User: How can a binder cover exposed nonpolar side chains while also accommodating the acidic residues beside them? That is the problem at this largely helical site on a phosphopantetheine-binding protein from Actinomycetes.

Target: MATPVAIDDWLTTKIAGYLSMPPDHVDRDRSLADYGLGSVHAMTLCGEIEDAFGVEVESTLAWDYPTVNALSEYLGALAASEV

Starting minibinder: SDEEERLKTIQKLIIIPQAIRELEGGDDEKSRRLKRILIDYAPRLLRRLRRRERRRRRRRRRRRRQ

Folding the sequences together gives this model.
């Protein structure tokens, strides 16, 4: 079962990969749009999240929860209320 | 609602081919990796739509039997 800290780290690694930067350089409270994360990355992230955590998320996820910390909190809550 | 969730899934299935076409312009390894993720995502979304349709049919059949 994924913990909130594990989700935060997982997301950071994925987003850093999309942006071709080290995970340590990702500010987890900075807006993902400010990093230039676009609709291609957002759709890819949705697919990876649903595959990894077994949840369903909306395509607007990265705009609804626009930071790593906000998104990880949402996914933690969503996974805890599973099925 | 079930209809809203169906429409959201359909929306993703419309967007995914556009995203794949944008990635076709790139020959780098990152673009190919993202494209593969999207290609694998589309069939999962189609299965989700079919599962919801089967559940709707089963609910209607149970109601008629009762």
């Amino acid at each position: 079962m994924a913990t909130p800290v594990a989700i935060d780290d997982w997301l950071t690694t994925k987003i850093a990969g999309y942006l071709s930067m080290p995970p340590d350089h990702v500010d987890r409270d900075r807006s993902l749009a400010d990093y230039g994360l676009g609709s291609v990355h957002a759709m890819t992230l949705c697919g990876e999240i649903e595959d990894a955590f077994g949840v369903e998320v909306e395509s607007t996820l990265a705009w609804d929860y626009p930071t790593v910390n906000a998104l990880s909190e949402y996914l933690g809550a969503l996974a805890a209320s599973e099925v | 609602s079930d209809e809203e969730e169906r429409l959201k899934t359909i929306q993703k299935l419309i967007i995914i081919p556009q995203a794949i076409r944008e990635l076709e312009g790139g020959d780098d390894e990152k673009s190919r990796r993202l494209k593969r993720i999207l290609i694998d995502y589309a069939p999962r979304l189609l299965r989700r739509l079919r599962r919801r349709e089967r559940r709707r049919r089963r609910r209607r059949r149970r109601r008629r039997r009762q």

Reply: The binder lays two helices against target V40, M43 and T44, and meets target E50, E56 and E58 with lysines and arginines. All structures and outcomes here come from comparing computed predictions, not from measurements. Each variant is made from the template, the best design so far.

User: Is binding lost with A19W/I37H?

Reply: Yes, predicted binding declines sharply. Binder A19 sits against target V40, and binder I37 against target T44 and E48, but the variant has no reliable placement. Tryptophan may crowd the interface, or histidine may replace isoleucine's nonpolar surface poorly.

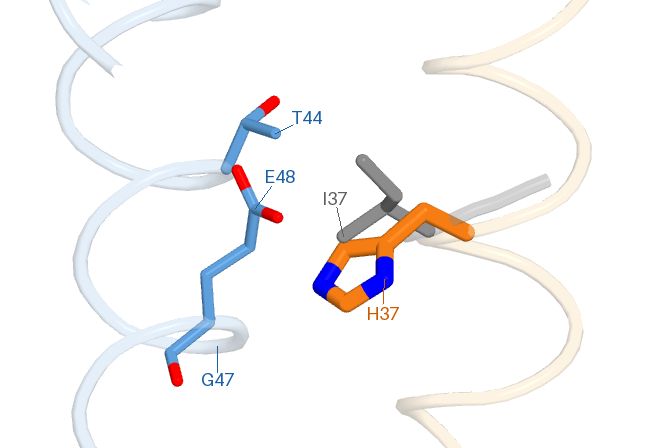
I37H is overlaid on the template's pose, with the old side chain gray, the new one orange, and target T44, G47 and E48 blue. The close-ups each come from a single predicted structure, whose polar contacts are dashed; some don't hold up in repeat predictions, and the text doesn't count them.

User: If we introduce E5Q/I15L, should we expect the binder to improve?

Reply: Yes, improvement is expected, and this becomes the template. In the first helix, glutamine removes a negative charge near target E56, which it only grazes, while leucine keeps isoleucine's contact with target M43. Less repulsion or a better fit could be responsible.

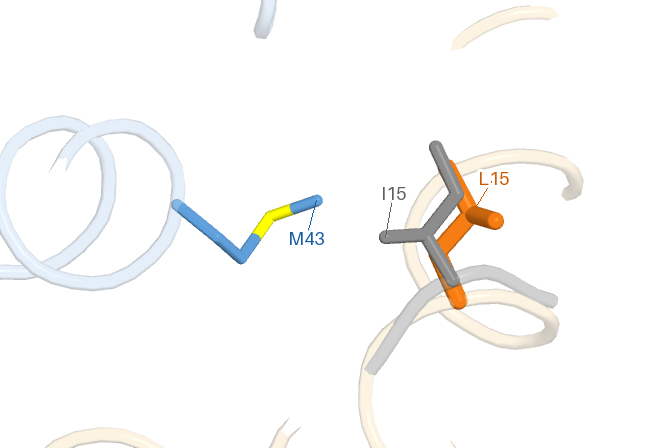
I15L is shown beside target M43.

User: Could L34Q/L49Q cost the binder some of its grip?

Reply: Yes, the modelled grip loosens greatly, leaving no dependable pose. In the second helix, binder L34 rests on target Y18 and T44, whereas binder L49 has no lasting contact. A polar amide replacing nonpolar packing at 34 is the likelier cause.

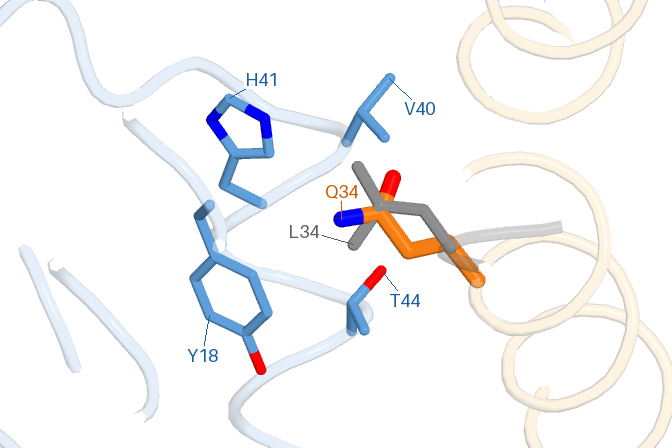
L34Q is shown with target Y18, V40, H41 and T44.

User: Should I expect E4R/L49Q to leave binding intact, or change it?

Reply: Expect a change for the worse, with an uncertain pose. Neither original residue steadily touches the target, so contacts do not explain the decline.

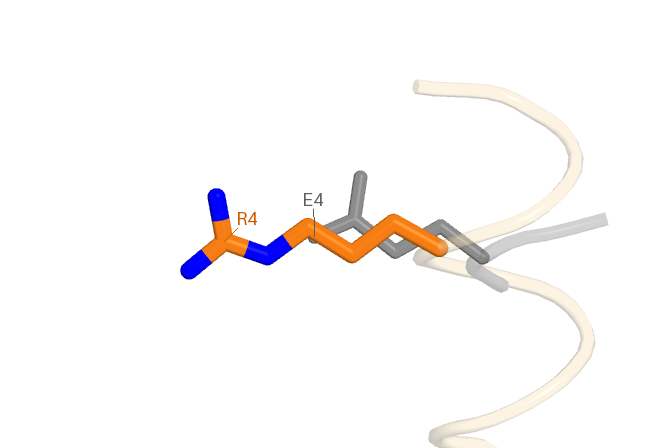
E4R is shown with no target residue close enough to draw.

User: Is binding lost with L34R/R48L?

Reply: Yes, computed binding falls steeply, and no clear pose emerges. Arginine brings charge to where leucine meets target Y18 and T44, while R48L removes the group that forms salt bridges with target E50 and E56. Either could be costly.

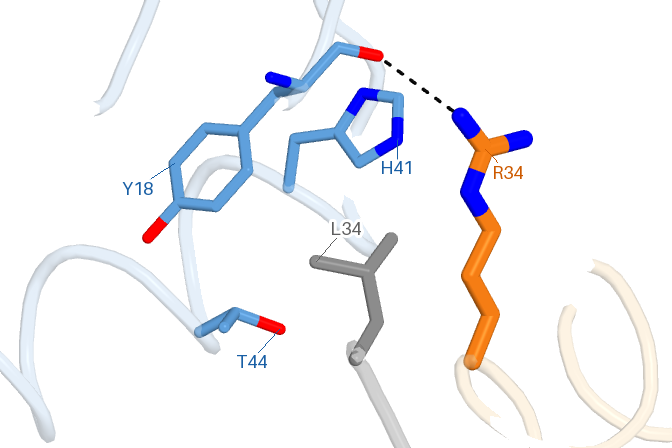
L34R appears with target Y18, H41 and T44.

User: Should we expect L34W/R52I to improve the binder?

Reply: No, expect a large decline, with no trustworthy placement. Tryptophan may be too bulky for leucine's place by target Y18 and T44, and isoleucine cannot reproduce the salt bridge from binder R52 to target E56.

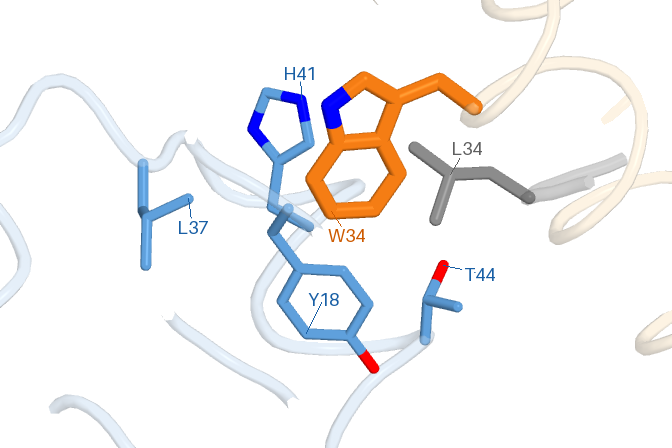
L34W appears near target Y18, H41 and T44.

User: Could I16V/L38Y weaken the grip?

Reply: Yes, the predicted grip loosens greatly, and the pose is unresolved. Both original residues lie against target M43, with binder L38 also reaching target T44. Shrinking one and enlarging the other may spoil the fit around that methionine.

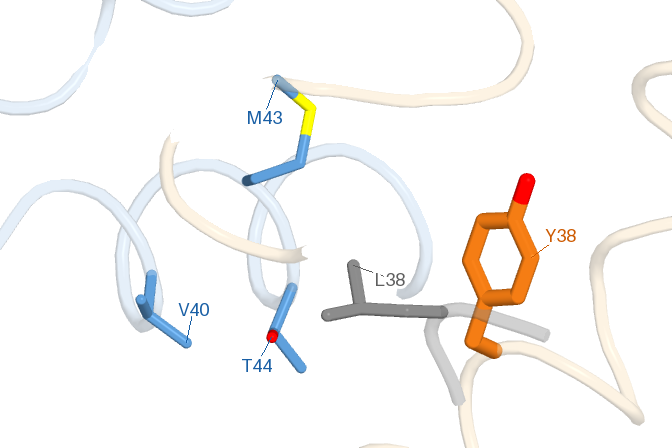
L38Y is overlaid on the template's pose beside target V40, M43 and T44.

User: Does I16F/I37N leave binding intact, or change it?

Reply: Predicted binding changes much for the worse, without a settled pose. Phenylalanine may crowd target M43 where isoleucine fits, while small, polar asparagine may forfeit binder I37's packing against target T44 and E48.

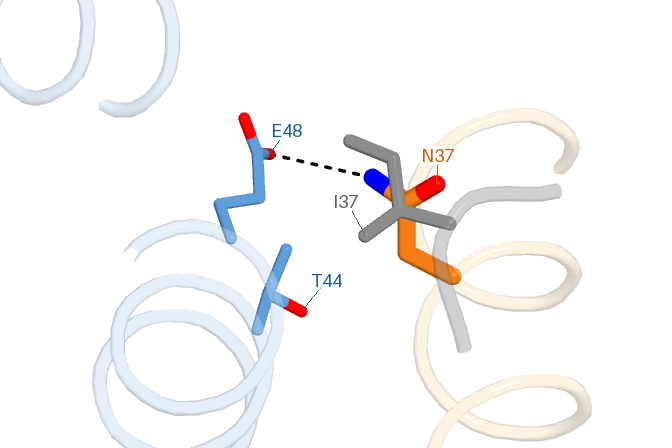
I37N is shown with target T44 and E48.

User: Is binding lost with K12F/R48V?

Reply: Yes, modelled binding drops sharply, and the placement is unreliable. Binder K12 lies along target M43 and E58, pairs with target E50 and hydrogen-bonds to the target's V57 backbone. Binder R48 pairs with target E50 and E56. Nonpolar replacements probably leave these acids short of partners.

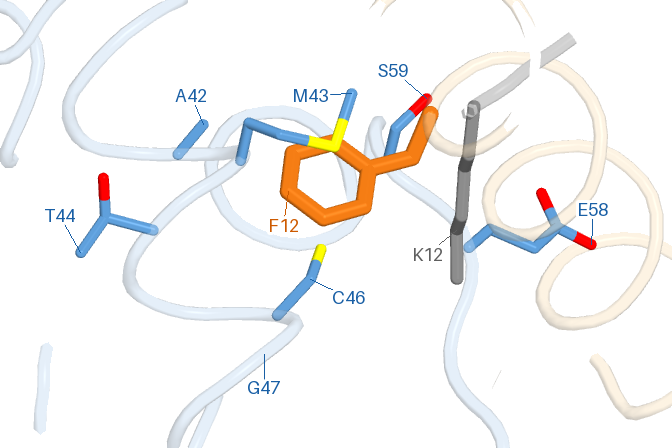
K12F is overlaid on the template's pose near target M43, E58 and S59.

User: If we introduce R33K/I37Q, should the binder improve?

Reply: No, expect a steep decline and no clear pose. Lysine retains binder R33's positive charge, which lies near target K14. Glutamine is the bigger chemical change and may disturb isoleucine's packing with target T44 and E48, though its effect is not isolated.

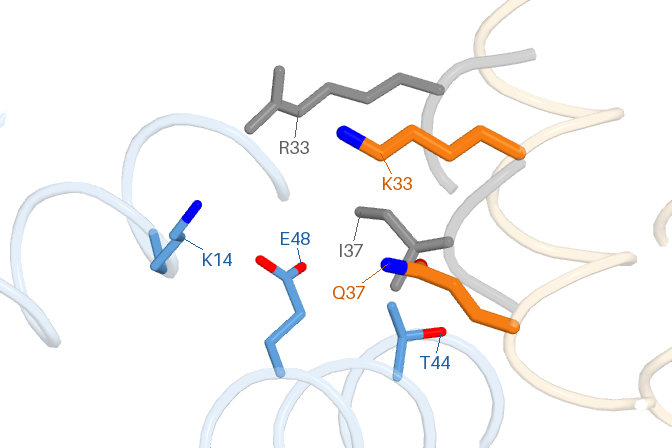
I37Q and R33K appear with target K14, T44 and E48.

User: Could I16F/R44E cost some grip?

Reply: Yes, the computed grip is far looser, with the pose in doubt. Binder R44 hydrogen-bonds to the target's G47 backbone and touches target D51. Glutamate cannot donate that bond and may repel the aspartate, while phenylalanine again risks crowding target M43.

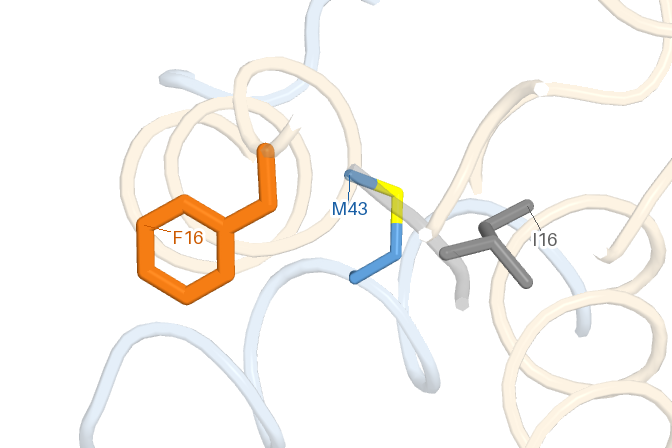
I16F is overlaid on the template's pose beside target M43.

User: Should I expect P17A/L46I to leave binding intact, or change it?

Reply: Expect a change for the better, making this the template. Neither position steadily touches the target before or after, so contacts offer no explanation. Replacing proline may steady the first helix, since alanine restores a backbone hydrogen-bond donor.

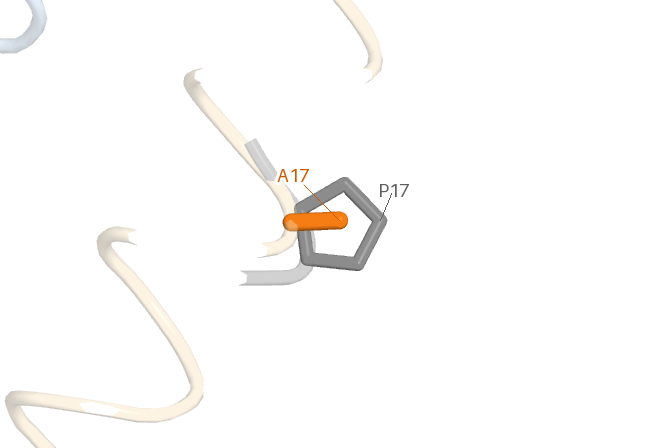
P17A is shown with no target residue within drawing range.

User: Is binding lost with K30R/L38M?

Reply: Yes, predicted binding declines greatly. Yet binder position 30 still hydrogen-bonds to target S20, position 38 still meets target M43 and T44, and binder R33 no longer sits near the like charge of target K14. These contacts do not account for the loss.

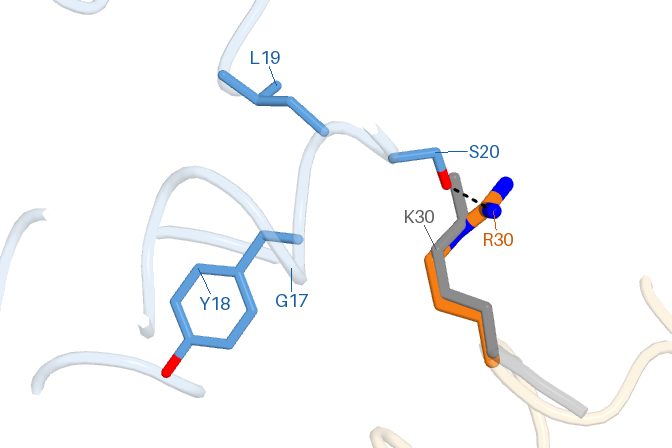
K30R appears with target G17, Y18, L19 and S20.

User: Should we expect improvement from L15F/L34G?

Reply: No, expect a large decline, with no dependable placement. Glycine removes the side chain that covers target Y18 and T44 and may loosen the helix. Phenylalanine may also fit target M43 less well than leucine.

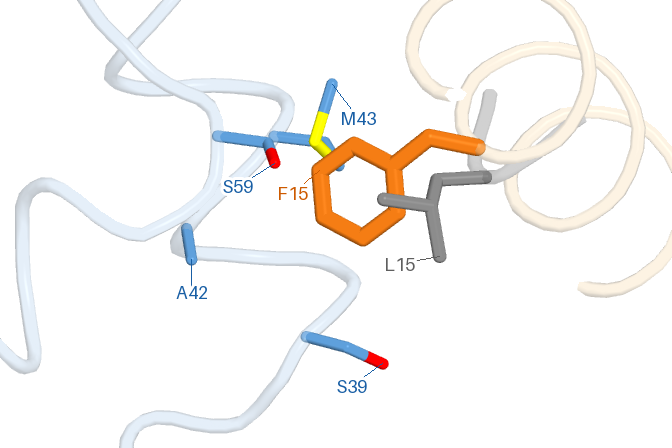
L15F is overlaid on the template's pose near target S39, A42, M43 and S59.

User: Could G26D/L34F cost the binder some grip?

Reply: No, the predicted grip stays about as before, so the template is unchanged. Binder position 26, in a loop, has no lasting contact either way. Phenylalanine keeps target Y18 and T44 and adds V40 and H41, so the ring seems tolerated, though the pair brings no net gain.

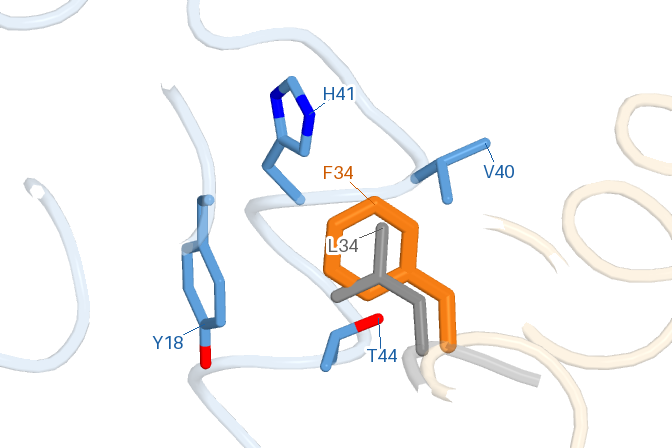
L34F is shown with target Y18, V40, H41 and T44.

User: Does D2P/K30Q leave binding intact, or change it?

Reply: Modelled binding changes for the better, and this becomes the template. Glutamine keeps lysine's hydrogen bond to target S20, adds bonds to the target's G17 and Y18 backbone, and leans against that tyrosine. This plausibly helps, although binder P2 could contribute without steadily touching the target.

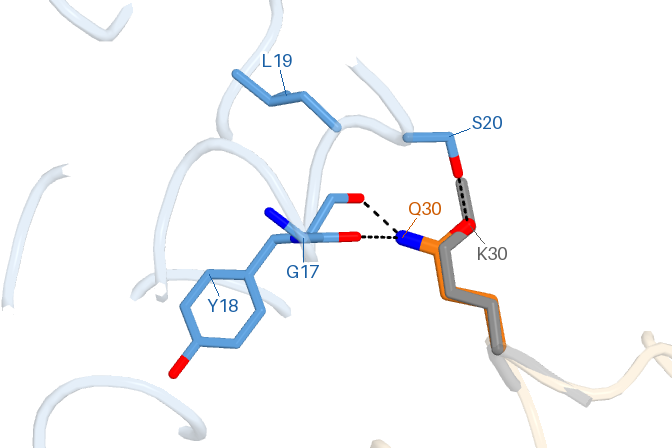
K30Q appears with target G17, Y18, L19 and S20.

User: Is binding lost with K8V/Y41K?

Reply: Yes, predicted binding falls sharply, and the pose is uncertain. Valine cannot make binder K8's salt bridge to target E58. Lysine lacks the ring with which binder Y41 covers target C46, G47 and E50 while hydrogen-bonding to that glutamate. Either loss could matter.

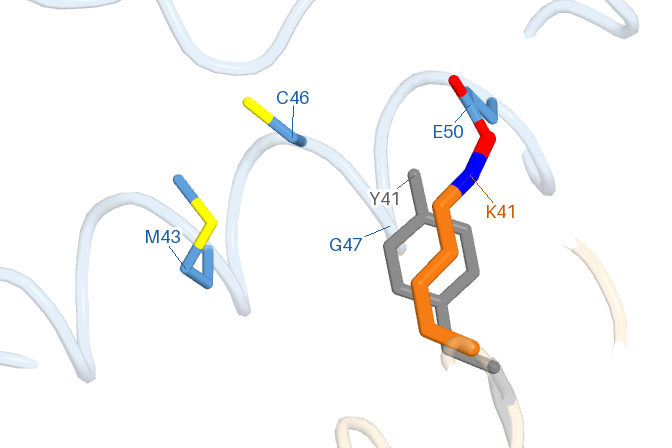
Y41K is shown with target M43, C46, G47 and E50.

User: If we introduce L34M/L49Q, should we expect the binder to improve?

Reply: Yes, a gain is predicted, and this becomes the template. Methionine retains leucine's contacts with target Y18 and T44 and adds H41, perhaps because its flexible chain adapts to the surface. Binder Q30 now also rests on target G17, and binder R33 gains a salt bridge to target E48. Binder position 49 still makes no steady contact, and its share is unclear.

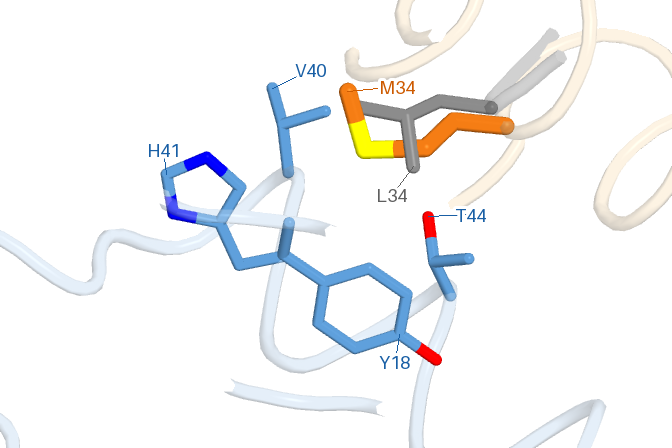
L34M is shown with target Y18, V40, H41 and T44.

User: Which design is best overall?

Reply: The one carrying D2P/E5Q/I15L/P17A/K30Q/L34M/L46I/L49Q, predicted to bind far better than the start.

Final sequence: SPEEQRLKTIQKLILIAQAIRELEGGDDEQSRRMKRILIDYAPRLIRRQRRRERRRRRRRRRRRRQ

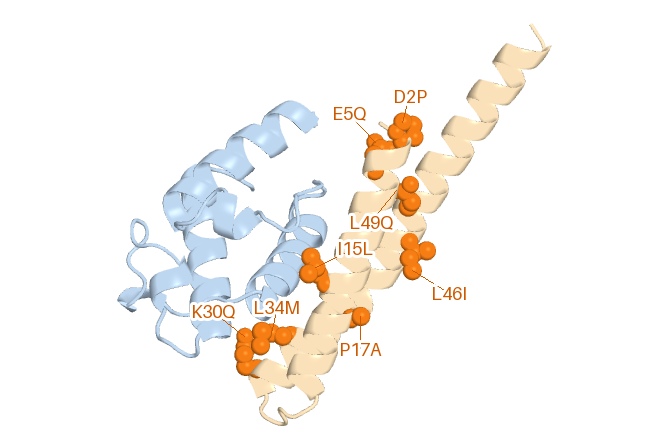
The final complex shows the target in pale blue and the binder in pale orange, with substituted side chains as orange spheres.

User: What does this target want from a binder?

Reply: The predictions favor a closely fitted nonpolar center: binder L15, I16 and L38 around target M43, small A19 against target V40, and binder M34 and I37 over target T44. Around it, they favor binder Q30 at the target's G17 backbone, Y41 against target E50, and positive K8, K12, R44, R48 and R52 facing the target's acids.

Because substitutions come in pairs, individual effects remain inferences. Still, the predictions argue against removing those positive charges, crowding binder positions 16, 19 or 38 with aromatic rings, making 34 or 37 polar, or placing glycine or tryptophan at 34.